The surface covered by the binder ran from a group of short strands and their neighbouring loops, along a proline-rich stretch, to a pair of helices. It belonged to a tail fiber assembly protein from the Rhizobium/Agrobacterium group, and the binder was a helical minibinder of 82 residues. All structures and outcomes here were computed, and none was measured in an experiment.

Target sequence: MKSALVKNGAIDTISFEPQKKPWIDVADDVFAGFVKDGTGWKAPPSEPVAVDDYQHAIQRLVDEKASARRYNSGDALASYVASTVPAWKAEAEAFVAWRDAVWQYAYAELAKVQAEARDQPSIADFLLELPEIVWPNS

Starting binder: SRKEKLEDIYKSLKGLKKLIQSYAKNSLNPSKTIAKDILKNLKMILKDLGVDLKIDEKLEYYDEFIKEVEKLMSAAKKKIAQ

Folding the sequences together gives this model.
């Protein structure tokens, strides 16, 4: 249990110290920024997810796959498609093909969301839909 | 009691972690408004927890905010054990 000070129908301040009126008692899972919801409090919604947020999440995933293979970034790995080292070239070609498949899928699904042919997914759920990379045998 | 307060702080930190995890379902990073609210809550909790920790105010990603919450949870649990 903690105390809260309310301003304009929202939780303004919390304290775990004893407080006097006009502070009220609230549950441990109520925080500053929460708004009145009937007899309780609810978290404010996050802002709507923008196309840029999906793009940033996908780019982060792409770079993480390259980093897992000890390359500095997706762009660094992709640059090895012209490598004279066969192992590096093979990894770069698999990565580029996968990265292209990822973005092709993402743009196709964006078009479906824009046409109202599917509901907009969360970013976490959308990342799970992406094709998986298959690395060449080493 | 001191122990009761520290246990309530720990429960609130668990709740805050769960809240941030729910926001993270939709994005890697918070809006400015959500980030400000998370930082405000962390600062108020840290003040009442009374440990010598600094909160990084330039965090950009939800997973970084979750790590900050986990640092405070560890500190609270350590104080409860003392």
């Amino acid at each position: 249990m903690k105390s809260a000070l309310v301003k304009n129908g929202a939780i303004d301040t919390i304290s775990f110290e004893p407080q006097k009126k006009p502070w009220i008692d609230v549950a441990d899972d109520v925080f500053a920024g929460f708004v009145k919801d009937g007899t309780g409090w609810k978290a404010p919604p996050s802002e709507p997810v923008a196309v840029d947020d999906y793009q940033h999440a996908i780019q982060r995933l792409v770079d993480e796959k390259a980093s897992a293979r000890r390359y500095n970034s997706g762009d660094a790995l992709a640059s090895y498609v012209a490598s004279t080292v066969p192992a590096w070239k093979a990894e770069a070609e698999a990565f580029v093909a996968w990265r292209d498949a990822v973005w092709q899928y993402a743009y196709a699904e964006l078009a479906k969301v824009q046409a109202e042919a599917r509901d907009q997914p969360s970013i976490a759920d959308f990342l799970l839909e992406l094709p998986e990379i298959v690395w060449p045998n080493s | 009691s001191r122990k009761e307060k520290l246990e309530d702080i720990y429960k609130s930190l668990k709740g805050l972690k769960k809240l941030i995890q729910s926001y993270a379902k939709n994005s890697l990073n918070p809006s400015k408004t959500i980030a400000k609210d998370i930082l405000k809550n962390l600062k108020m909790i840290l003040k009442d927890l009374g440990v010598d920790l600094k909160i990084d105010e330039k965090l950009e990603y939800y997973d970084e905010f979750i790590k900050e919450v986990e640092k405070l949870m560890s500190a609270a649990k350590k104080k409860i054990a003392q």

Each design was made from the best binder so far, the incumbent, and compared with it. The first carried L16F in helix 1, where the leucine had rested against target Phe31. Predicted affinity went down, and the starting binder stayed. The phenylalanine still met Phe31, but the pose shifted, adding contacts from the binder's loop while separating binder Lys5 from target Phe16 and breaking a hydrogen bond to target Pro44. The larger ring may have fitted only by displacing the binder.

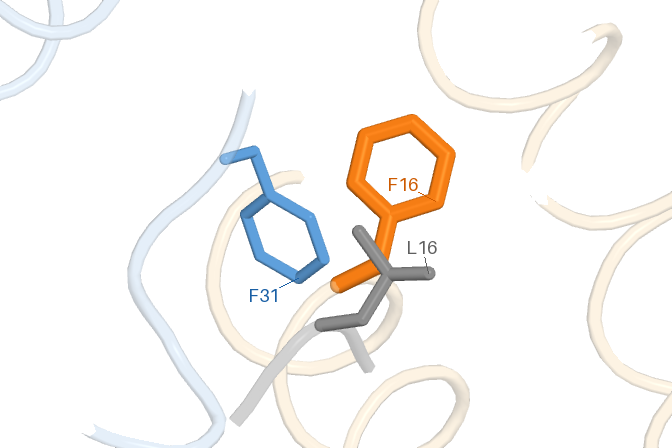
L16F beside target Phe31, with the old side chain in gray, the new one in orange and the target in blue. Here and below, any dashes link polar atoms that lie close in one sampled model; the text counts only contacts that most of the models share.

N26R replaced an asparagine at the end of helix 1 that lay against target Val49. With it, the binder was predicted to bind far less tightly, and the substitution was dropped. No reliable pose emerged, so contacts could not explain the loss.

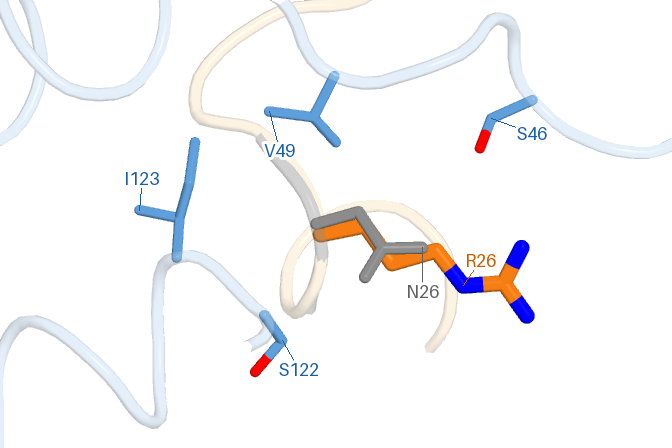
N26R laid onto the incumbent's pose, near target Ser46, Val49, Ser122 and Ile123.

The next design paired L19M in helix 1 with M44L in helix 2. Binder Leu19 had touched target Phe34, and binder Met44 had covered target Thr13 and Ile14. Computed affinity improved, and this design became the incumbent. The new methionine reached target Ala43 as well as Phe34, while the new leucine kept both strand contacts, though binder Ile45 lost touch with Ile14. Methionine's longer, flexible chain plausibly filled more of the hydrophobic surface, but neither substitution was tried alone.

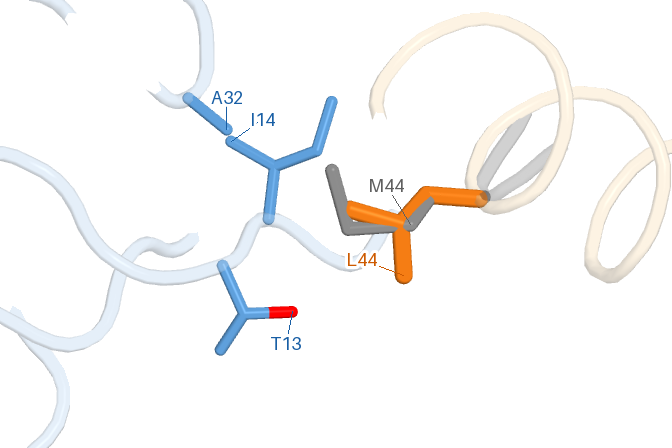
M44L with target Thr13, Ile14 and Ala32.

L28K changed a loop leucine that sat on target Ala57, and D37E lengthened a helix 2 aspartate that only grazed target Ala32 and Gly33. Predicted affinity was about flat, and the incumbent stood. The pose shifted, the lysine found no lasting partner, and the glutamate remained at the margin. The leucine's contact therefore seemed dispensable.

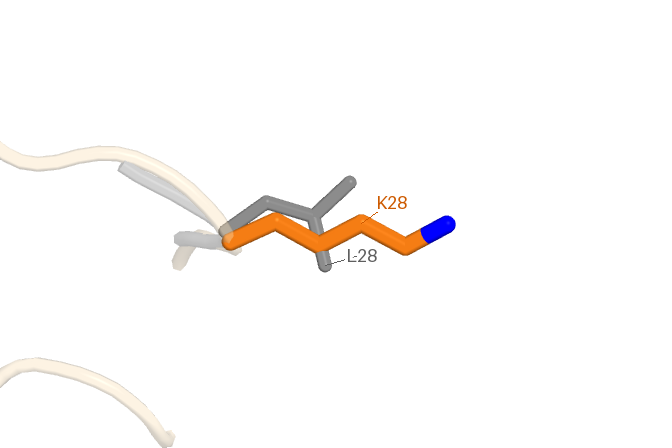
L28K, with the old binder laid onto the new pose and no target residue near enough to draw.

K5Y and L16W placed two aromatic residues in helix 1. Binder Lys5 had lain on target Phe16 and formed a salt bridge with target Glu17, while binder Leu16 met target Phe31. The modelled binder appeared to hold the target far less tightly and was set aside. The tyrosine touched both former partners, with a hydrogen bond replacing the salt bridge, and the tryptophan stayed on Phe31. Lost charge pairing or excess bulk could each have been responsible.

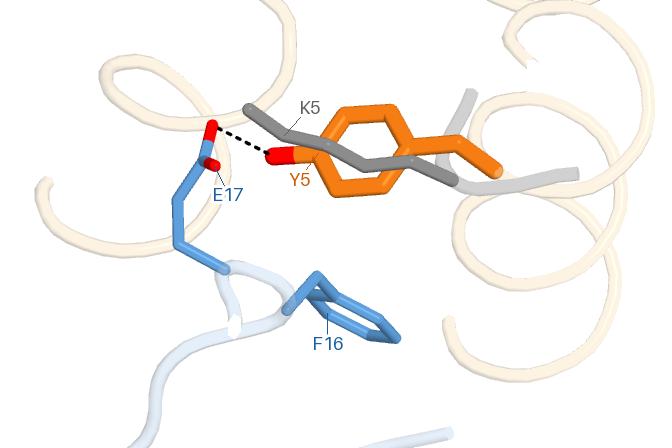
K5Y with target Phe16 and Glu17.

G15P replaced a helix 1 glycine that scarcely reached target Phe31. Predicted affinity improved, and the proline joined the incumbent. Its ring nestled against target Asp29 and Phe31, and binder Asp8 no longer sat close to the like charge of target Asp28. Proline usually strains a helix because it cannot donate a backbone hydrogen bond, but here the added packing apparently outweighed that cost.

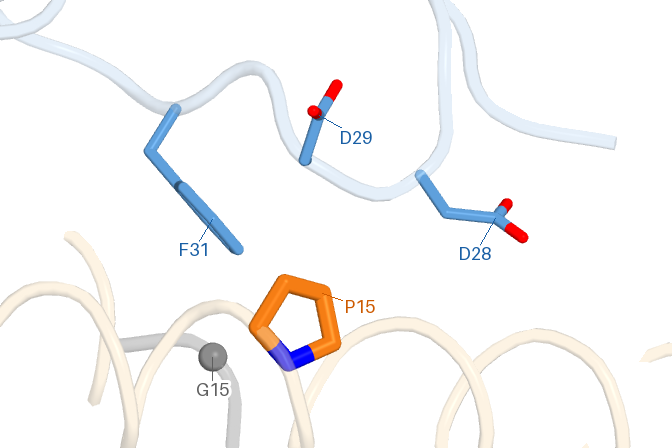
G15P with target Asp28, Asp29 and Phe31.

L16R came with Y23F, both in helix 1. The leucine had contacted target Phe31, and the tyrosine had leaned on target Ser46 while hydrogen bonding to the backbone of target Pro44. Computed affinity fell steeply, and neither substitution was kept. The binder could not be placed with confidence. A charge against an aromatic ring and the removal of the tyrosine hydroxyl were both plausible causes.

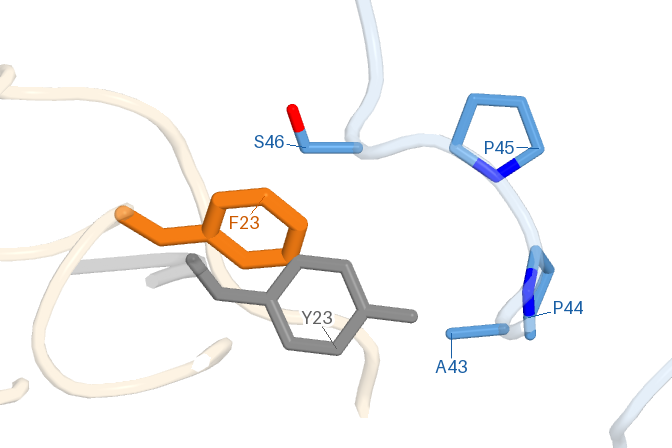
Y23F laid onto the incumbent's pose, beside target Ala43, Pro44, Pro45 and Ser46.

D8A and D37N removed an acid from each of the first two helices. Binder Asp8 had touched target Phe16 and hydrogen bonded to the backbone of target Met1, whereas binder Asp37 merely brushed target Ala32, Gly33 and Pro44. The design was predicted to bind about as tightly as the incumbent, which remained. The alanine kept only the Phe16 contact, and the asparagine bonded to the Ala32 backbone. One hydrogen bond may have offset the other, or neither mattered much.

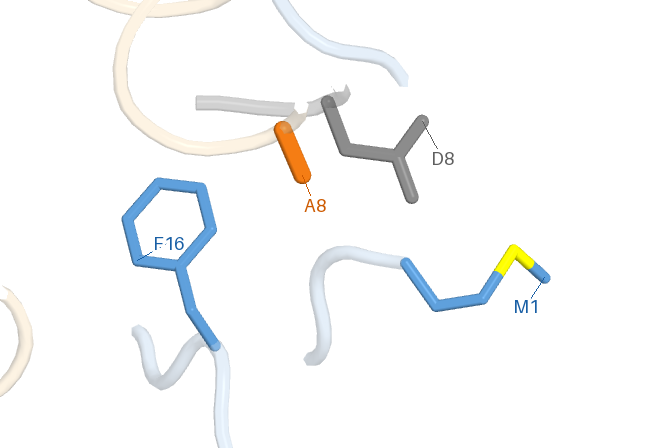
D8A with target Met1 and Phe16.

K11R and D37I altered two residues at the fringe of the interface. Binder Lys11, in helix 1, had hardly met target Asp28, and binder Asp37 still skimmed target Ala32, Gly33 and Pro44. Modelled affinity improved, and both substitutions were carried forward. The arginine lay along Asp28 and formed a salt bridge with it, while the isoleucine settled on Gly33. A glycine leaves backbone exposed for a nonpolar side chain to cover, so either new contact could have helped.

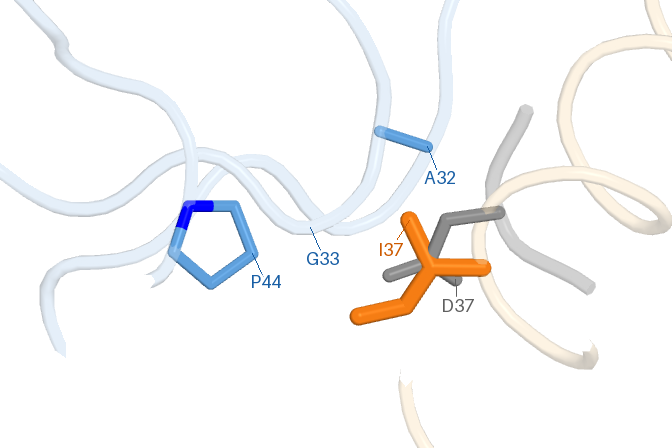
D37I with target Ala32, Gly33 and Pro44.

D8L and I9V changed helix 1 neighbours that both touched target Phe16, the aspartate also bonding to the backbone of target Met1. Predicted affinity went down, leaving the incumbent in place. Both new side chains still reached Phe16, but the Met1 bond was gone, as was the bond from binder Asp48 to the Phe16 backbone. Binder Leu44 also left target Thr13. Packing gained elsewhere apparently did not repay these losses.

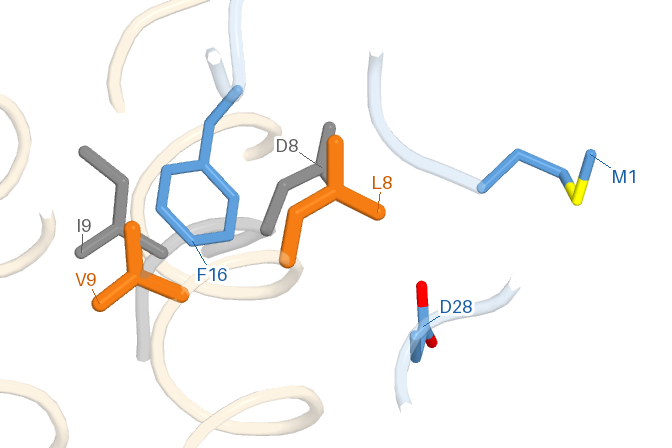
D8L and I9V with target Met1, Phe16 and Asp28.

L16V shortened the helix 1 leucine facing target Phe31. The binder was expected to bind less tightly, and leucine was retained. Valine still touched Phe31, but binder Met19 lost target Ala43. A shorter, beta-branched side chain, less suited to a helix, may have disturbed the seating of this stretch.

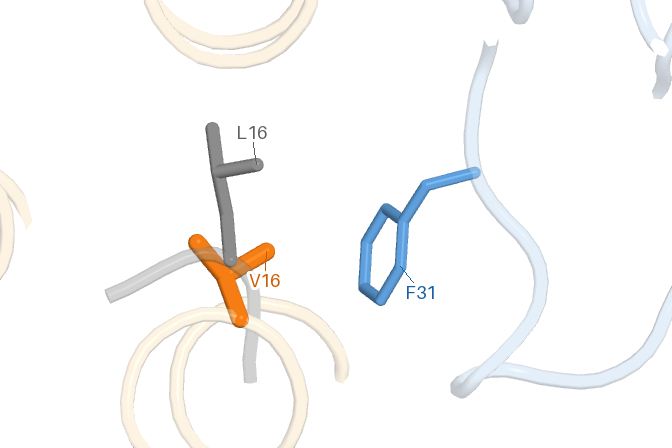
L16V beside target Phe31.

K5T was combined with L44R. The helix 1 lysine had contacted target Phe16 and paired with target Glu17, and the helix 2 leucine had covered target Thr13 and Ile14. Computed affinity was compromised, and the incumbent held. Threonine kept Phe16 without the salt bridge, while arginine touched Ile14 and bonded to its backbone but gave up Thr13. The cost could have come from the missing ion pair or from putting a charge on a largely nonpolar patch.

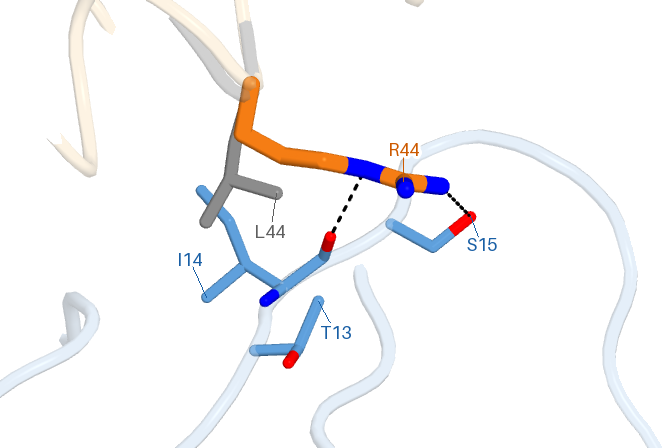
L44R with target Thr13, Ile14 and Ser15, the old binder laid onto the new pose.

L16F was then made in the current incumbent, where the leucine still rested on target Phe31. Predicted affinity stayed roughly level, and the substitution was not adopted. Phenylalanine kept that contact, but binder Pro15 lost its own with Phe31, suggesting an exchange of packing with no net gain. Since the same substitution had hurt the starting binder, its effect seemed to depend on the surrounding sequence.

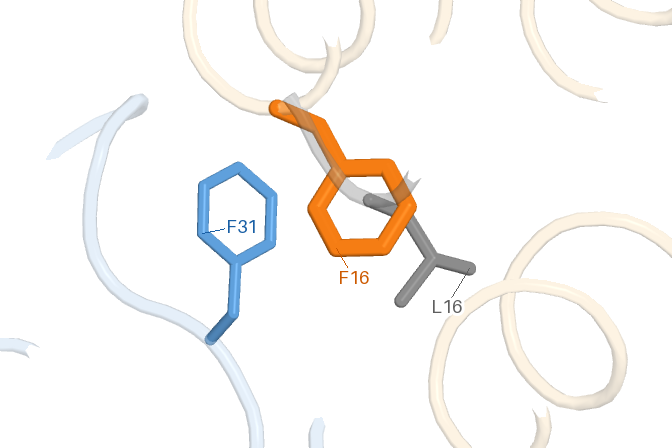
L16F in the later binder, beside target Phe31.

N41E and D48F both fell in helix 2. The asparagine had touched target Phe31 and Ala32 and bonded to the Ala32 backbone. The aspartate had touched target Phe16 and bonded to its backbone, despite the nearby acid of target Glu17. The binder was predicted to bind much less tightly, and the pair was discarded. Glutamate kept Phe31 and the hydrogen bond but no longer packed against Ala32. Phenylalanine spread over target Ser15, Phe16 and Glu17 without the backbone bond, and contacts with target Ala43 and Thr13 lapsed. The original polar residues probably fitted more precisely, though their contributions could not be separated.

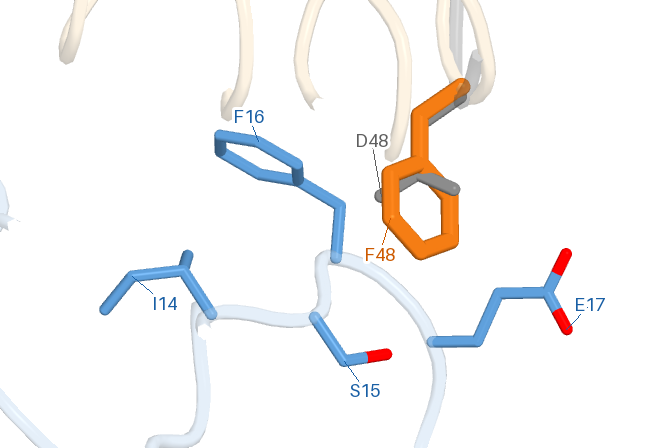
D48F with target Ile14, Ser15, Phe16 and Glu17, the old binder laid onto the new pose.

Y23H replaced the helix 1 tyrosine that engaged target Pro44 and Ser46, while S31Q replaced a loop serine hydrogen bonded to target Glu47. Modelled affinity was severely compromised, and the incumbent stayed. Histidine made no stable contact, and glutamine touched Glu47 without bonding to it. Packing against target Asp28 and Ala43 was lost too. Both hydrogen bonds may have depended on side chains of a particular length.

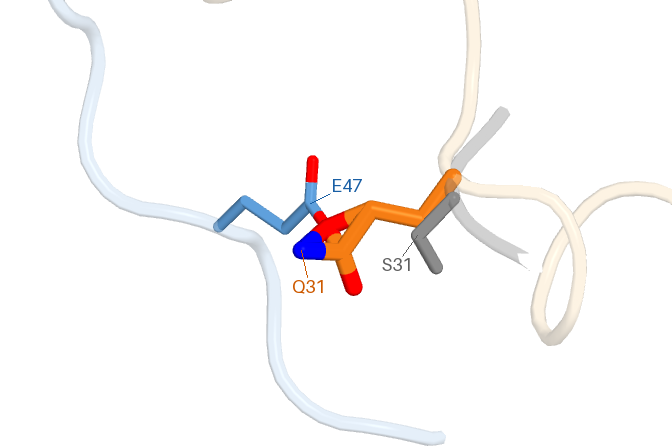
S31Q beside target Glu47.

S12D and K25E added two acids to helix 1. The serine had touched target Phe16 and bonded to target Lys2 and the backbone of target Asp28, and the lysine had shared a backbone hydrogen bond with target Ile123. Predicted affinity dropped sharply, and neither was kept. Aspartate retained only Phe16, and glutamate just grazed target Ser122. Binder Lys5 lost both its partners, and binder Asp8 lost its bond to target Met1. A carboxylate may have been too large and too negative for the serine's site near Asp28, although K25E could have contributed.

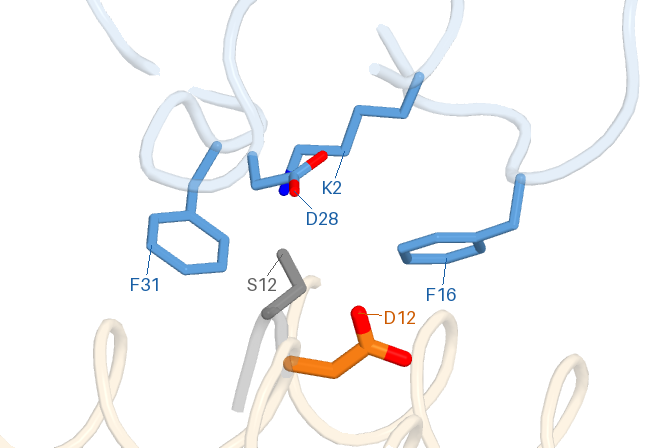
S12D with target Lys2, Phe16, Asp28 and Phe31.

Y23I changed only the helix 1 tyrosine that lay on target Ser46 and bonded to the backbone of target Pro44. In the prediction, the binder held the target far less tightly, so tyrosine stayed. Isoleucine found no steady partner, and binder Met19 traded target Ala43 for target Phe31. This isolated the importance of the tyrosine, most likely for its reach and its hydroxyl.

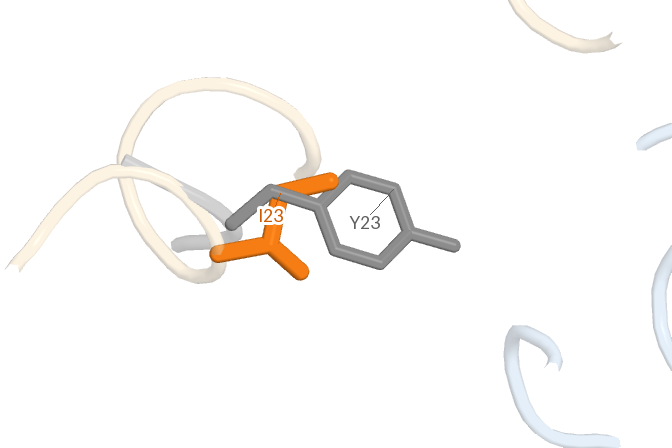
Y23I, with the old binder laid onto the new pose and no target residue within drawing range.

The best design overall carried K11R, G15P, L19M, D37I and M44L. It was predicted to bind far better than the starting binder, with a confidently modelled interface.

Final binder: SRKEKLEDIYRSLKPLKKMIQSYAKNSLNPSKTIAKIILKNLKLILKDLGVDLKIDEKLEYYDEFIKEVEKLMSAAKKKIAQ

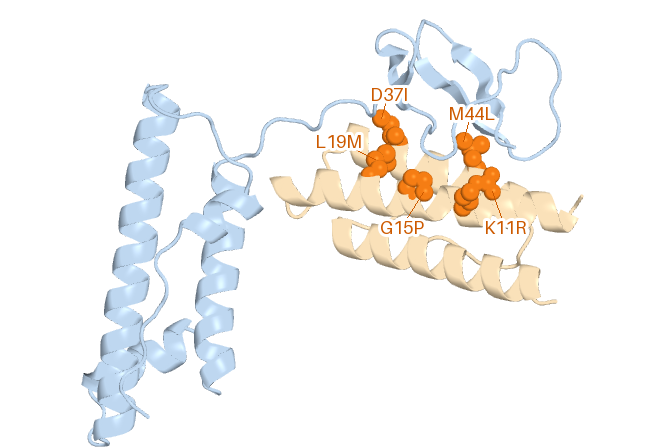
The final complex, with the target in pale blue, the binder in pale orange and the substituted side chains as orange spheres.

The predictions favored closely fitted nonpolar packing around target Phe31, Gly33 and Phe34. On the binder, that meant proline at 15, the only gain traced to a single substitution, and leucine at 16, which no replacement bettered. Methionine at 19 with leucine at 44 helped as a pair, as did isoleucine at 37 with arginine at 11, the latter facing target Asp28.

They also favored polar side chains able to reach the target's backbone. The clearest case was binder Tyr23. Paired substitutions gave less direct support for keeping binder Ser12, Asn41 and Asp48, along with Lys5 and Ser31 for their bonds to target glutamates, while binder position 28 seemed tolerant. The changes to avoid, on these predictions, were arginine at 26, valine at 16 and loss of the tyrosine at 23. Less certainly, they included tryptophan at 16 and new charges at the packed positions 12, 16, 41 and 44.